Tuning a minibinder against DcuR

A phenylalanine on a surface helix was the most distinctive residue of this site on DcuR, a DNA-binding transcriptional activator from Arenibacter. The binder was a 71-residue minibinder built around two helices.

Target sequence: MTYRLLQIDDDPVILFLHDKLLSKYTNSKIGQFENGKLVLDYILQNKDPNKHFMLLLDINMPVMNGWEFMDEISNYELKNNIKAIILTSSADNTDLKKSKTYPNVVNYIQKPLTREKIEKIPLLMKYLELTE

Starting binder sequence: SDNLTLRQVKQYIAAIEPMLVVAKRDVKEAKEQGASKEKIINLEQWQEQYEEVLQDLYARRKRMIANGDTN

Predicted structure:
């Protein structure tokens, strides 16, 4: 079993900020992708029943947004290998309600990530410890 | 993160400094307008993230320059 944590966000500053914070919890490199298409291609090239991915997934991205990405992974039977935490700048309940329609979305967090938000999600802490 | 050149460190500093200025203004304005406690906390979290990362970048820039690194 291999575990990977990935960040998906079109803003390179956000990727950088969150990488600095997450790196306090792991010595492994955290994958970074600028849109849903790039991360989908990466996952498909690495498709394996023993490979598990946790995604810190921004919704509002060009090319393929986070919802479009989540719809696409349903087409490839990846539900058992992918868990997602939705990261958003919005506080409204519309995105929260929509996130609950995806069974592999395990959490929904308003940006930015903080130490407190990371530490209160046991599954994210597990992936940070186990990621290679 | 350990692949950053001095040029890239300077570029991140230049991008994040104005974001911190905006974040501080947004916190001040939200407090003055009586925004919700939840909104103010979120804005303060952005300010804190920018401040922490800039301090790390400033320290890295200083070390890289002292070590003779070039842009």
């Amino acid at each position: 079993m291999t575990y990977r944590l990935l960040q998906i966000d079109d803003d390179p500053v956000i990727l950088f900020l969150h990488d600095k914070l997450l790196s306090k919890y792991t010595n492994s490199k955290i994958g970074q992708f600028e849109n849903g298409k790039l991360v989908l291609d990466y996952i498909l090239q690495n498709k394996d029943p023993n490979k598990h991915f946790m995604l810190l997934l921004d919704i509002n991205m060009p090319v393929m947004n986070g919802w479009e990405f989540m719809d696409e992974i349903s087409n490839y039977e990846l539900k058992n290998n992918i868990k997602a935490i939705i990261l958003t700048s919005s506080a409204d309940n519309t995105d929260l309600k929509k996130s609950k329609t995806y069974p592999n979305v395990v959490n929904y967090i308003q940006k930015p990530l903080t130490r407190e938000k990371i530490e209160k999600i046991p599954l994210l802490m597990k992936y940070l410890e186990l990621t290679e | 993160s350990d692949n950053l050149t001095l040029r890239q460190v300077k570029q991140y500093i230049a991008a994040i400094e104005p974001m911190l200025v905006v974040a501080k203004r947004d916190v001040k304005e939200a407090k003055e307008q009586g925004a919700s406690k939840e909104k103010i906390i979120n804005l303060e979290q952005w300010q804190e993230q920018y401040e922490e990362v800039l301090q790390d970048l400033y320290a890295r820039r200083k070390r890289m320059i002292a070590n003779g690194d070039t842009n």

Every structure and binding effect described here was computed, and none was measured in a laboratory.

In the starting model, that phenylalanine, target Phe16, was surrounded by binder Leu4, Tyr12, Val53 and Leu57. Target Val13 and Leu17 extended the nonpolar patch, with Lys20 and Lys24 farther along the same helix. The binder's second helix also ran past the target loop containing Pro112, Leu113 and Thr114. Each mutant was made from, and compared with, the working design, meaning the best one up to that point.

1. The first mutant had phenylalanine in place of Tyr12, aspartate in place of Leu57 and asparagine in place of Arg60. Tyr12, on the first helix, and Leu57, on the second, had both rested against target Phe16, while Arg60 had sat near the similarly charged target Lys20. The combination was predicted to weaken binding greatly and was dropped. No reliable bound arrangement emerged, so there were no new contacts to inspect. Putting a carboxylate against an aromatic face was a plausible cause, but the three edits could not be separated.

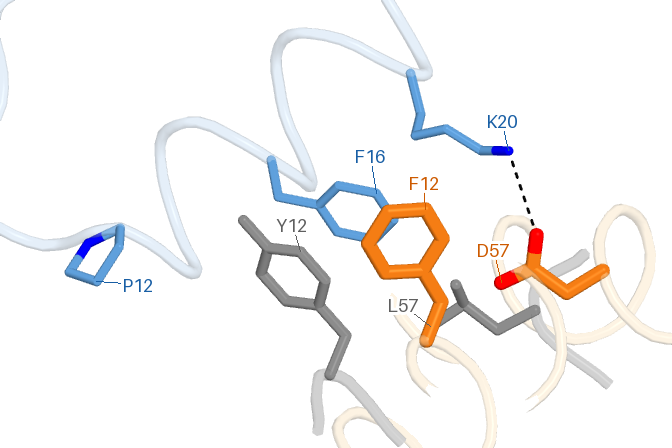
Phenylalanine in place of Tyr12 and aspartate in place of Leu57 near target Pro12, Phe16 and Lys20, with old side chains gray, new ones orange and target residues blue. In every panel, a dashed line is a polar contact in that particular model; the discussion ignores those that don't recur across predictions.

2. Leucine in place of Glu52 changed a second-helix residue that had formed a salt bridge with target Lys24. Predicted binding weakened, and the glutamate stayed. The leucine found no lasting partner, and binder Gln49 also lost its hydrogen bond to the backbone of target Leu113. This position apparently needed to answer the lysine's charge, which a hydrocarbon side chain could not do.

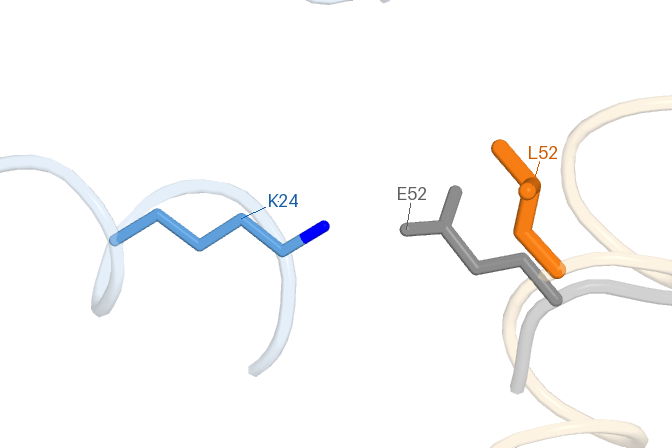
Leucine in place of Glu52, beside target Lys24.

3. This mutant combined leucine in place of Tyr12, valine in place of Gln49 and valine in place of Asp69. Tyr12 had touched target Phe16, Gln49 had lain against target Pro112 while hydrogen bonding to the Leu113 backbone, and Asp69, in the binder's tail, had no regular partner. Predicted binding was essentially unchanged, so none was kept. Leu12 still reached Phe16, and Val49 met target Leu17 and Pro112 without the hydrogen bond. Added nonpolar contact may have made up for the lost polar one.

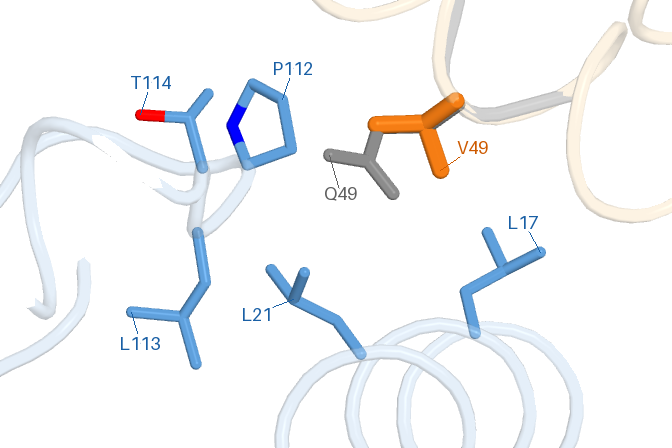
Valine in place of Gln49, among target Leu17, Leu21, Pro112, Leu113 and Thr114.

4. Asparagine in place of Asp26 came together with glutamine in place of Arg60. Asp26, on the first helix, had not engaged the target, and Arg60 had been close to target Lys20. The pair was predicted to weaken binding and was set aside. Neither new residue held a contact, and the binder shifted: its Ile16 reached target Leu17, among other gains, but its Asn42 lost a hydrogen bond to the target Lys111 backbone and its Trp46 left target Ile14. Removing a likely repulsion had not been enough, and the contacts did not show why the binder moved.

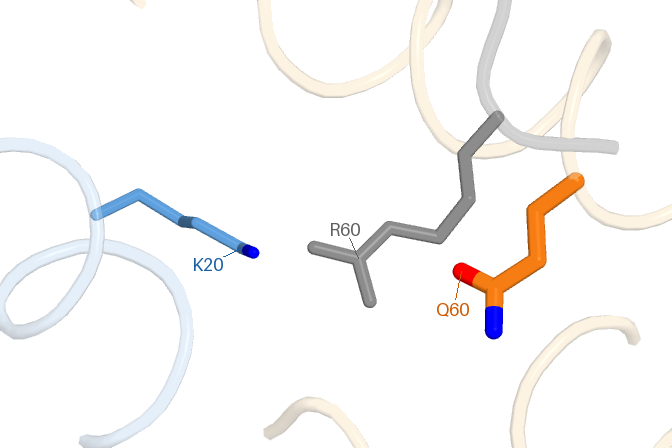
Glutamine in place of Arg60, near target Lys20.

5. Methionine in place of Gln45 was a single edit on the second helix. The glutamine had lain across target Pro112 and Thr114 and hydrogen bonded to target Lys117. The edit was predicted to weaken binding sharply, so Gln45 remained. Methionine preserved the contacts with Pro112 and Thr114 but not the hydrogen bond. Since the two side chains were similar in length, the polar amide was probably what mattered.

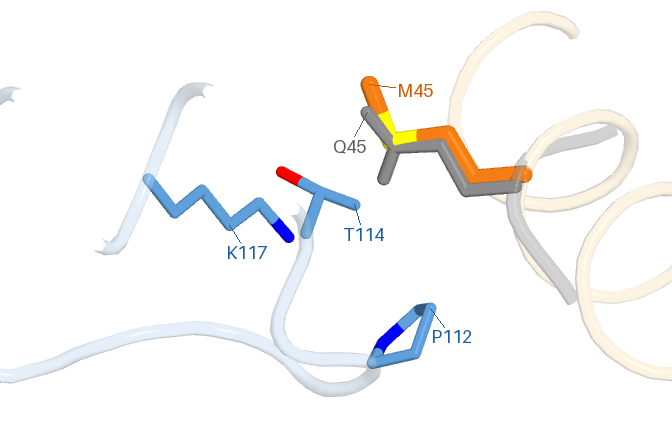
Methionine in place of Gln45, with target Pro112, Thr114 and Lys117.

6. Next came tyrosine in place of Asp2, tyrosine in place of Asn42 and phenylalanine in place of Leu57. Asp2, in the N-terminal loop, had no stable contact, Asn42 had hydrogen bonded to target Gln110 and the Lys111 backbone, and Leu57 had touched target Phe16. Predicted binding was far weaker, and the mutant was discarded. The binder docked differently, with Tyr2 on target Asp11, Tyr42 unengaged and Phe57 on target Val13 and Leu17. Lost hydrogen bonds, extra bulk near Phe16 or both could have displaced it.

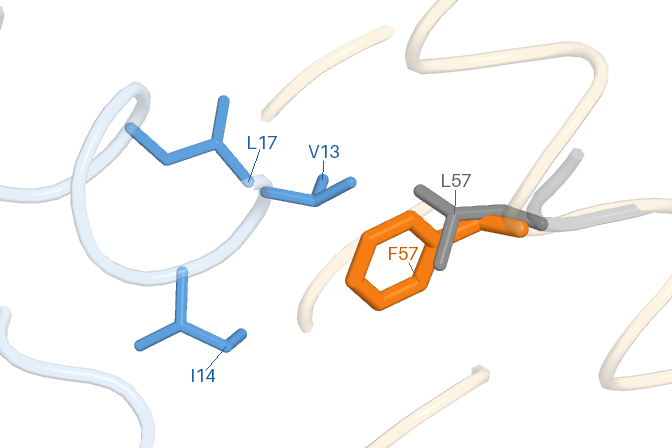
Phenylalanine in place of Leu57 near target Val13, Ile14 and Leu17, with the old binder laid onto the new pose.

7. Methionine in place of Asp2, phenylalanine in place of Tyr12 and histidine in place of Leu43 were tried together. Of the old residues, only Tyr12 had consistently touched the target, at Phe16. This set was predicted to strengthen binding, and it became the working design. Met2 lay against target Phe16, and its backbone hydrogen bonded to target Asp19. Phe12 spread across target Pro12, Val13 and Phe16, His43 stayed unengaged, and binder Val53 picked up target Lys20. Fuller nonpolar cover around Phe16 was a reasonable explanation, though no single edit could claim it. Phe12 had also been in the first mutant, which pointed suspicion at its companions there.

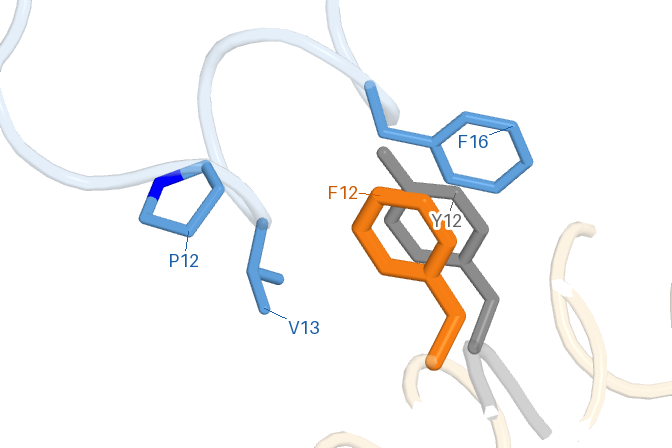
Phenylalanine in place of Tyr12, with target Pro12, Val13 and Phe16.

8. The second helix received isoleucine in place of Val53 and glutamate in place of Leu57. Val53 had contacted target Phe16, Leu17 and Lys20, and Leu57 had contacted Phe16. Together the edits were predicted to weaken binding greatly, and neither was kept. Ile53 retained the same partners, and Glu57 stayed on Phe16 while forming a salt bridge with Lys20. However, binder Phe12 came away from target Pro12 and Val13, and binder Gln49 lost its hydrogen bond. Crowding at position 53 or charge beside the ring may have outweighed the new ion pair.

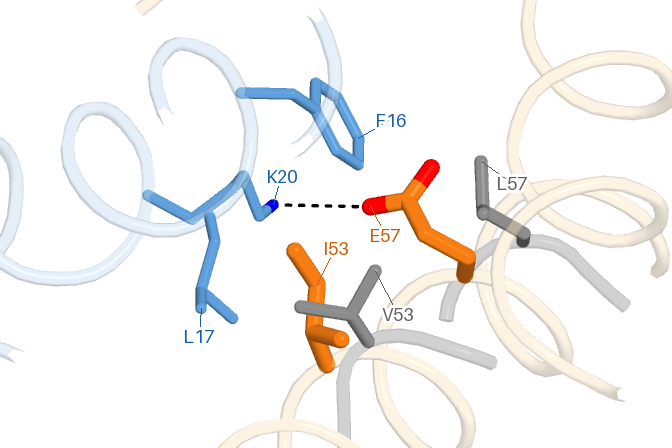
Isoleucine in place of Val53 and glutamate in place of Leu57, facing target Phe16, Leu17 and Lys20.

9. This mutant carried phenylalanine in place of Leu4 and tyrosine in place of Glu38. Leu4 had reached target Phe16 from the N-terminal loop, whereas Glu38, early in the second helix, had no lasting partner. A large weakening of binding was predicted, leaving the working design as it was. Phe4 still touched Phe16 and Tyr38 found nothing, while binder Phe12 lost target Pro12 and binder Gln49 lost its bond to target Leu113. The larger residue might have disturbed the fit around Phe16, but these modest changes did not fully explain the drop.

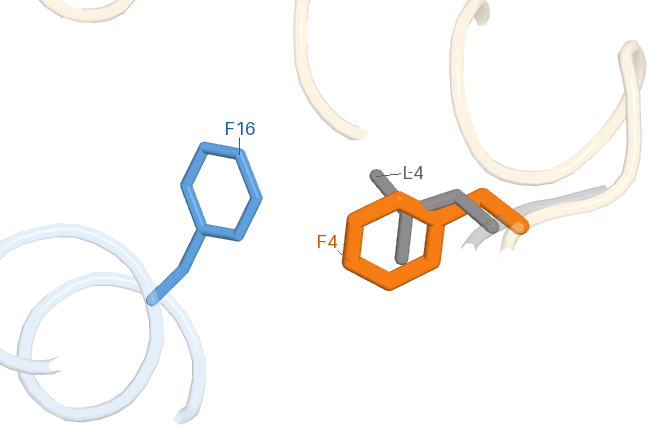
Phenylalanine in place of Leu4, beside target Phe16.

10. Histidine in place of Met2 altered the loop residue that had touched target Phe16 and bonded through its backbone to target Asp19. Predicted binding hardly moved, and Met2 was retained. His2 made no persistent contact, and binder Phe12 slipped off target Pro12. The methionine's contacts therefore seemed to contribute little.

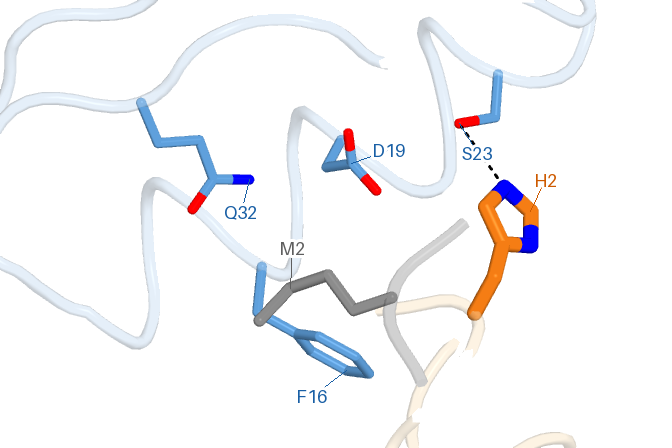
Histidine in place of Met2, with target Phe16, Asp19, Ser23 and Gln32.

11. Leucine in place of Glu52 was tried on the newer working design, where the glutamate still paired with target Lys24. Here it was predicted to weaken binding severely, and it was rejected. Leu52 had no stable partner, and the binder's Phe12, Gln49 and Val53 lost contacts with target Pro12, Leu113 and Lys20, respectively. A loss in both backgrounds suggested that the salt bridge helped seat the second helix.

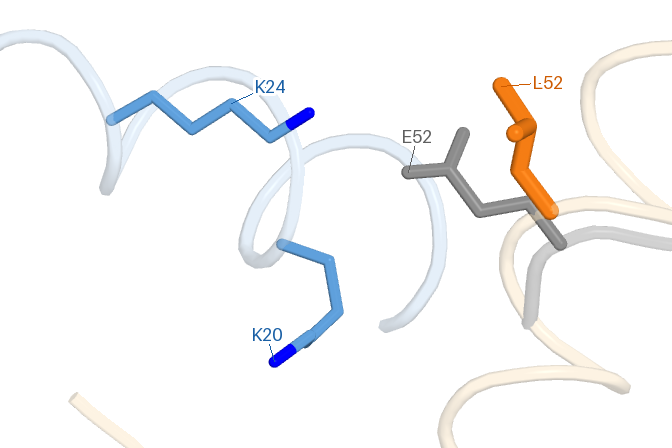
Leucine in place of Glu52, near target Lys20 and Lys24.

12. Isoleucine in place of Ser1 was paired with tryptophan in place of Gln45. The backbone of Ser1 had hydrogen bonded to target Ser23, and Gln45 had rested on target Pro112 and Thr114. Binding was predicted to weaken drastically, so both were dropped. The model gave no dependable placement for the binder. An indole may have been too bulky beside the target loop, consistent with the earlier sensitivity of position 45, although the terminal edit could not be excluded.

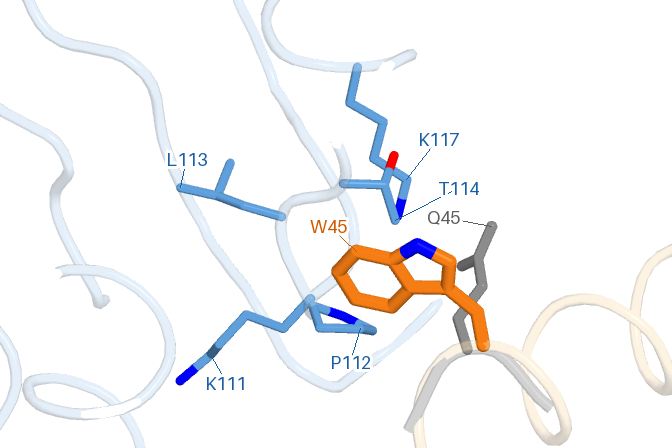
Tryptophan in place of Gln45 near target Lys111, Pro112, Leu113, Thr114 and Lys117, with the mutant laid onto the earlier design's pose.

13. Isoleucine in place of Trp46 and leucine in place of Gln49 changed neighboring turns of the second helix. Trp46 had contacted target Ile14, Lys111 and Pro112 and hydrogen bonded to the Lys111 backbone. Gln49 had touched Pro112 and bonded to the target Leu113 backbone. The pair was predicted to strengthen binding and was carried forward. The binder shifted, putting Ile46 on target Pro112 and Thr114, with Leu49 just grazing target Leu17, Leu21 and Leu113. Binder Ile16 gained Leu17, and binder Glu38 formed a salt bridge with target Lys120, though it also neared target Glu116. The benefit probably came from this reseating as a whole, despite the hydrogen bonds given up.

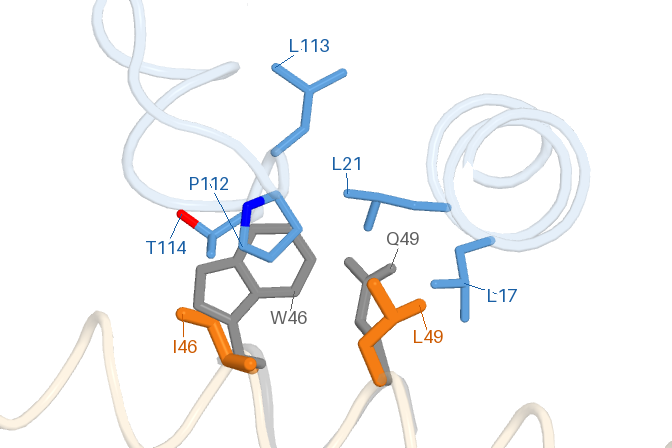
Isoleucine in place of Trp46 and leucine in place of Gln49 near target Leu17, Leu21, Pro112, Leu113 and Thr114, with the old binder laid onto the new pose.

14. Glycine in place of Val53 removed a second-helix side chain that had pressed against target Phe16, Leu17 and Lys20. Predicted binding strengthened, and the edit joined the working design. Gly53 only brushed those residues, but binder Leu49 now reached target Pro112 and binder Asp56 reached Phe16, while some contacts with target Thr114 and Glu116 disappeared. Despite glycine's usual cost to helix stability, the extra room may have let its neighbors settle closer to the target.

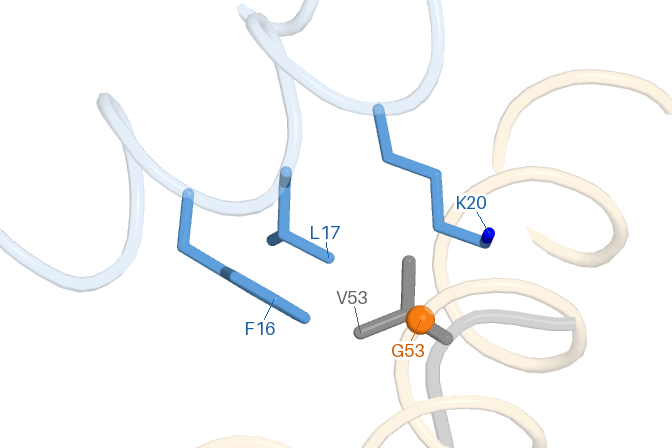
Glycine in place of Val53, opposite target Phe16, Leu17 and Lys20.

15. Aspartate in place of Met2 restored the starting residue at a loop position that by then touched target Leu15 and Phe16. The prediction showed no appreciable change in binding, and the methionine stayed. Asp2 formed a salt bridge with target Lys29 instead. As with histidine, the result suggested an adaptable terminus that did not depend on any one contact.

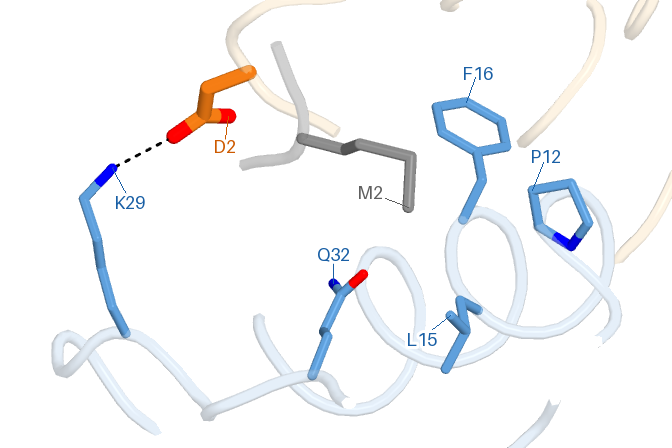
Aspartate in place of Met2, with target Pro12, Leu15, Phe16, Lys29 and Gln32.

16. This mutant had leucine in place of Phe12, glutamate in place of Asp56 and glutamate in place of Arg63. Phe12 had covered target Pro12, Val13 and Phe16, Asp56 had touched Phe16 and formed a salt bridge with target Lys20, and Arg63 had been unengaged. Predicted binding stayed about level, so the edits were not adopted. Leu12 kept Val13 and Phe16, Glu56 reproduced the aspartate's contacts, and Glu63 remained free. Binder Met19 regained Val13, and binder Met2 reached target Asp19 and Gln32. Preserving the chemical character of both interface positions likely explained the tolerance.

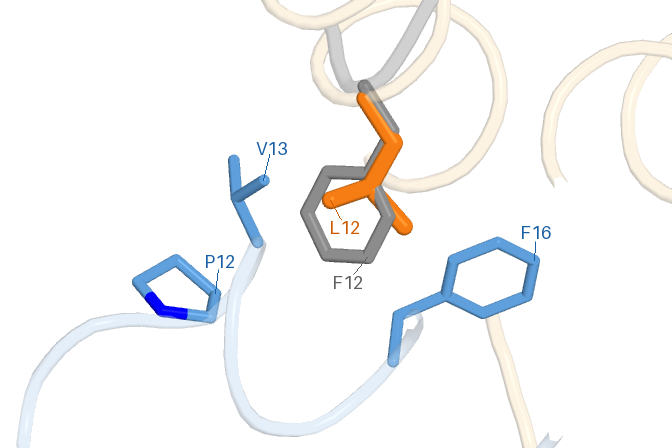
Leucine in place of Phe12, with target Pro12, Val13 and Phe16.

The best design overall was mutant 14, which carried Met2, Phe12, His43, Ile46, Leu49 and Gly53. It was predicted to bind far more strongly than the starting binder, with a confidently modelled interface.

Final binder sequence: SMNLTLRQVKQFIAAIEPMLVVAKRDVKEAKEQGASKEKIINHEQIQELYEEGLQDLYARRKRMIANGDTN

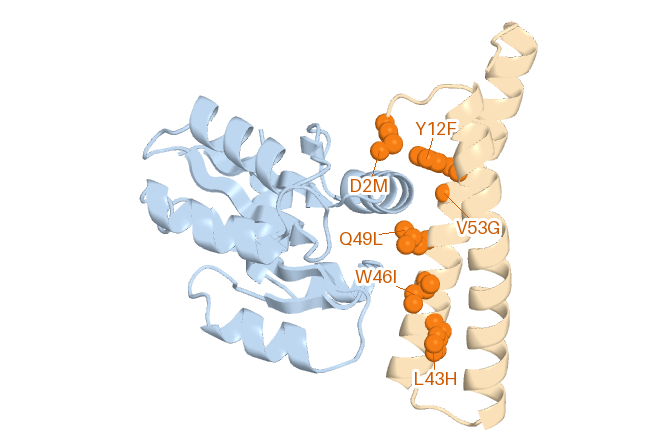
The whole final complex, with the target pale blue, the binder pale orange and side chains that differ from the start as orange spheres.

For this target, the predictions favored nonpolar cover over Val13, Phe16 and Leu17, supplied by binder Leu4, Phe12, Ile16, Tyr50 and Leu57. Leucine also served at binder position 12, and position 2 was permissive. Along the second helix they favored glycine at 53 and the aliphatic pair Ile46 and Leu49 against target Pro112. At the edges they favored polar side chains, above all Gln45 beside target Thr114 and Glu52 opposite target Lys24. Binder Glu38, Glu48 and Asp56 paired with target Lys120, Arg115 and Lys20, respectively, although none of those pairs was tested alone.

The clearest things to avoid were nonpolar replacements for binder Gln45 and Glu52. The predictions also disfavored mutants with an acidic or aromatic residue at binder position 57, or phenylalanine at 4, but those edits always came with others, so the case against each was less certain.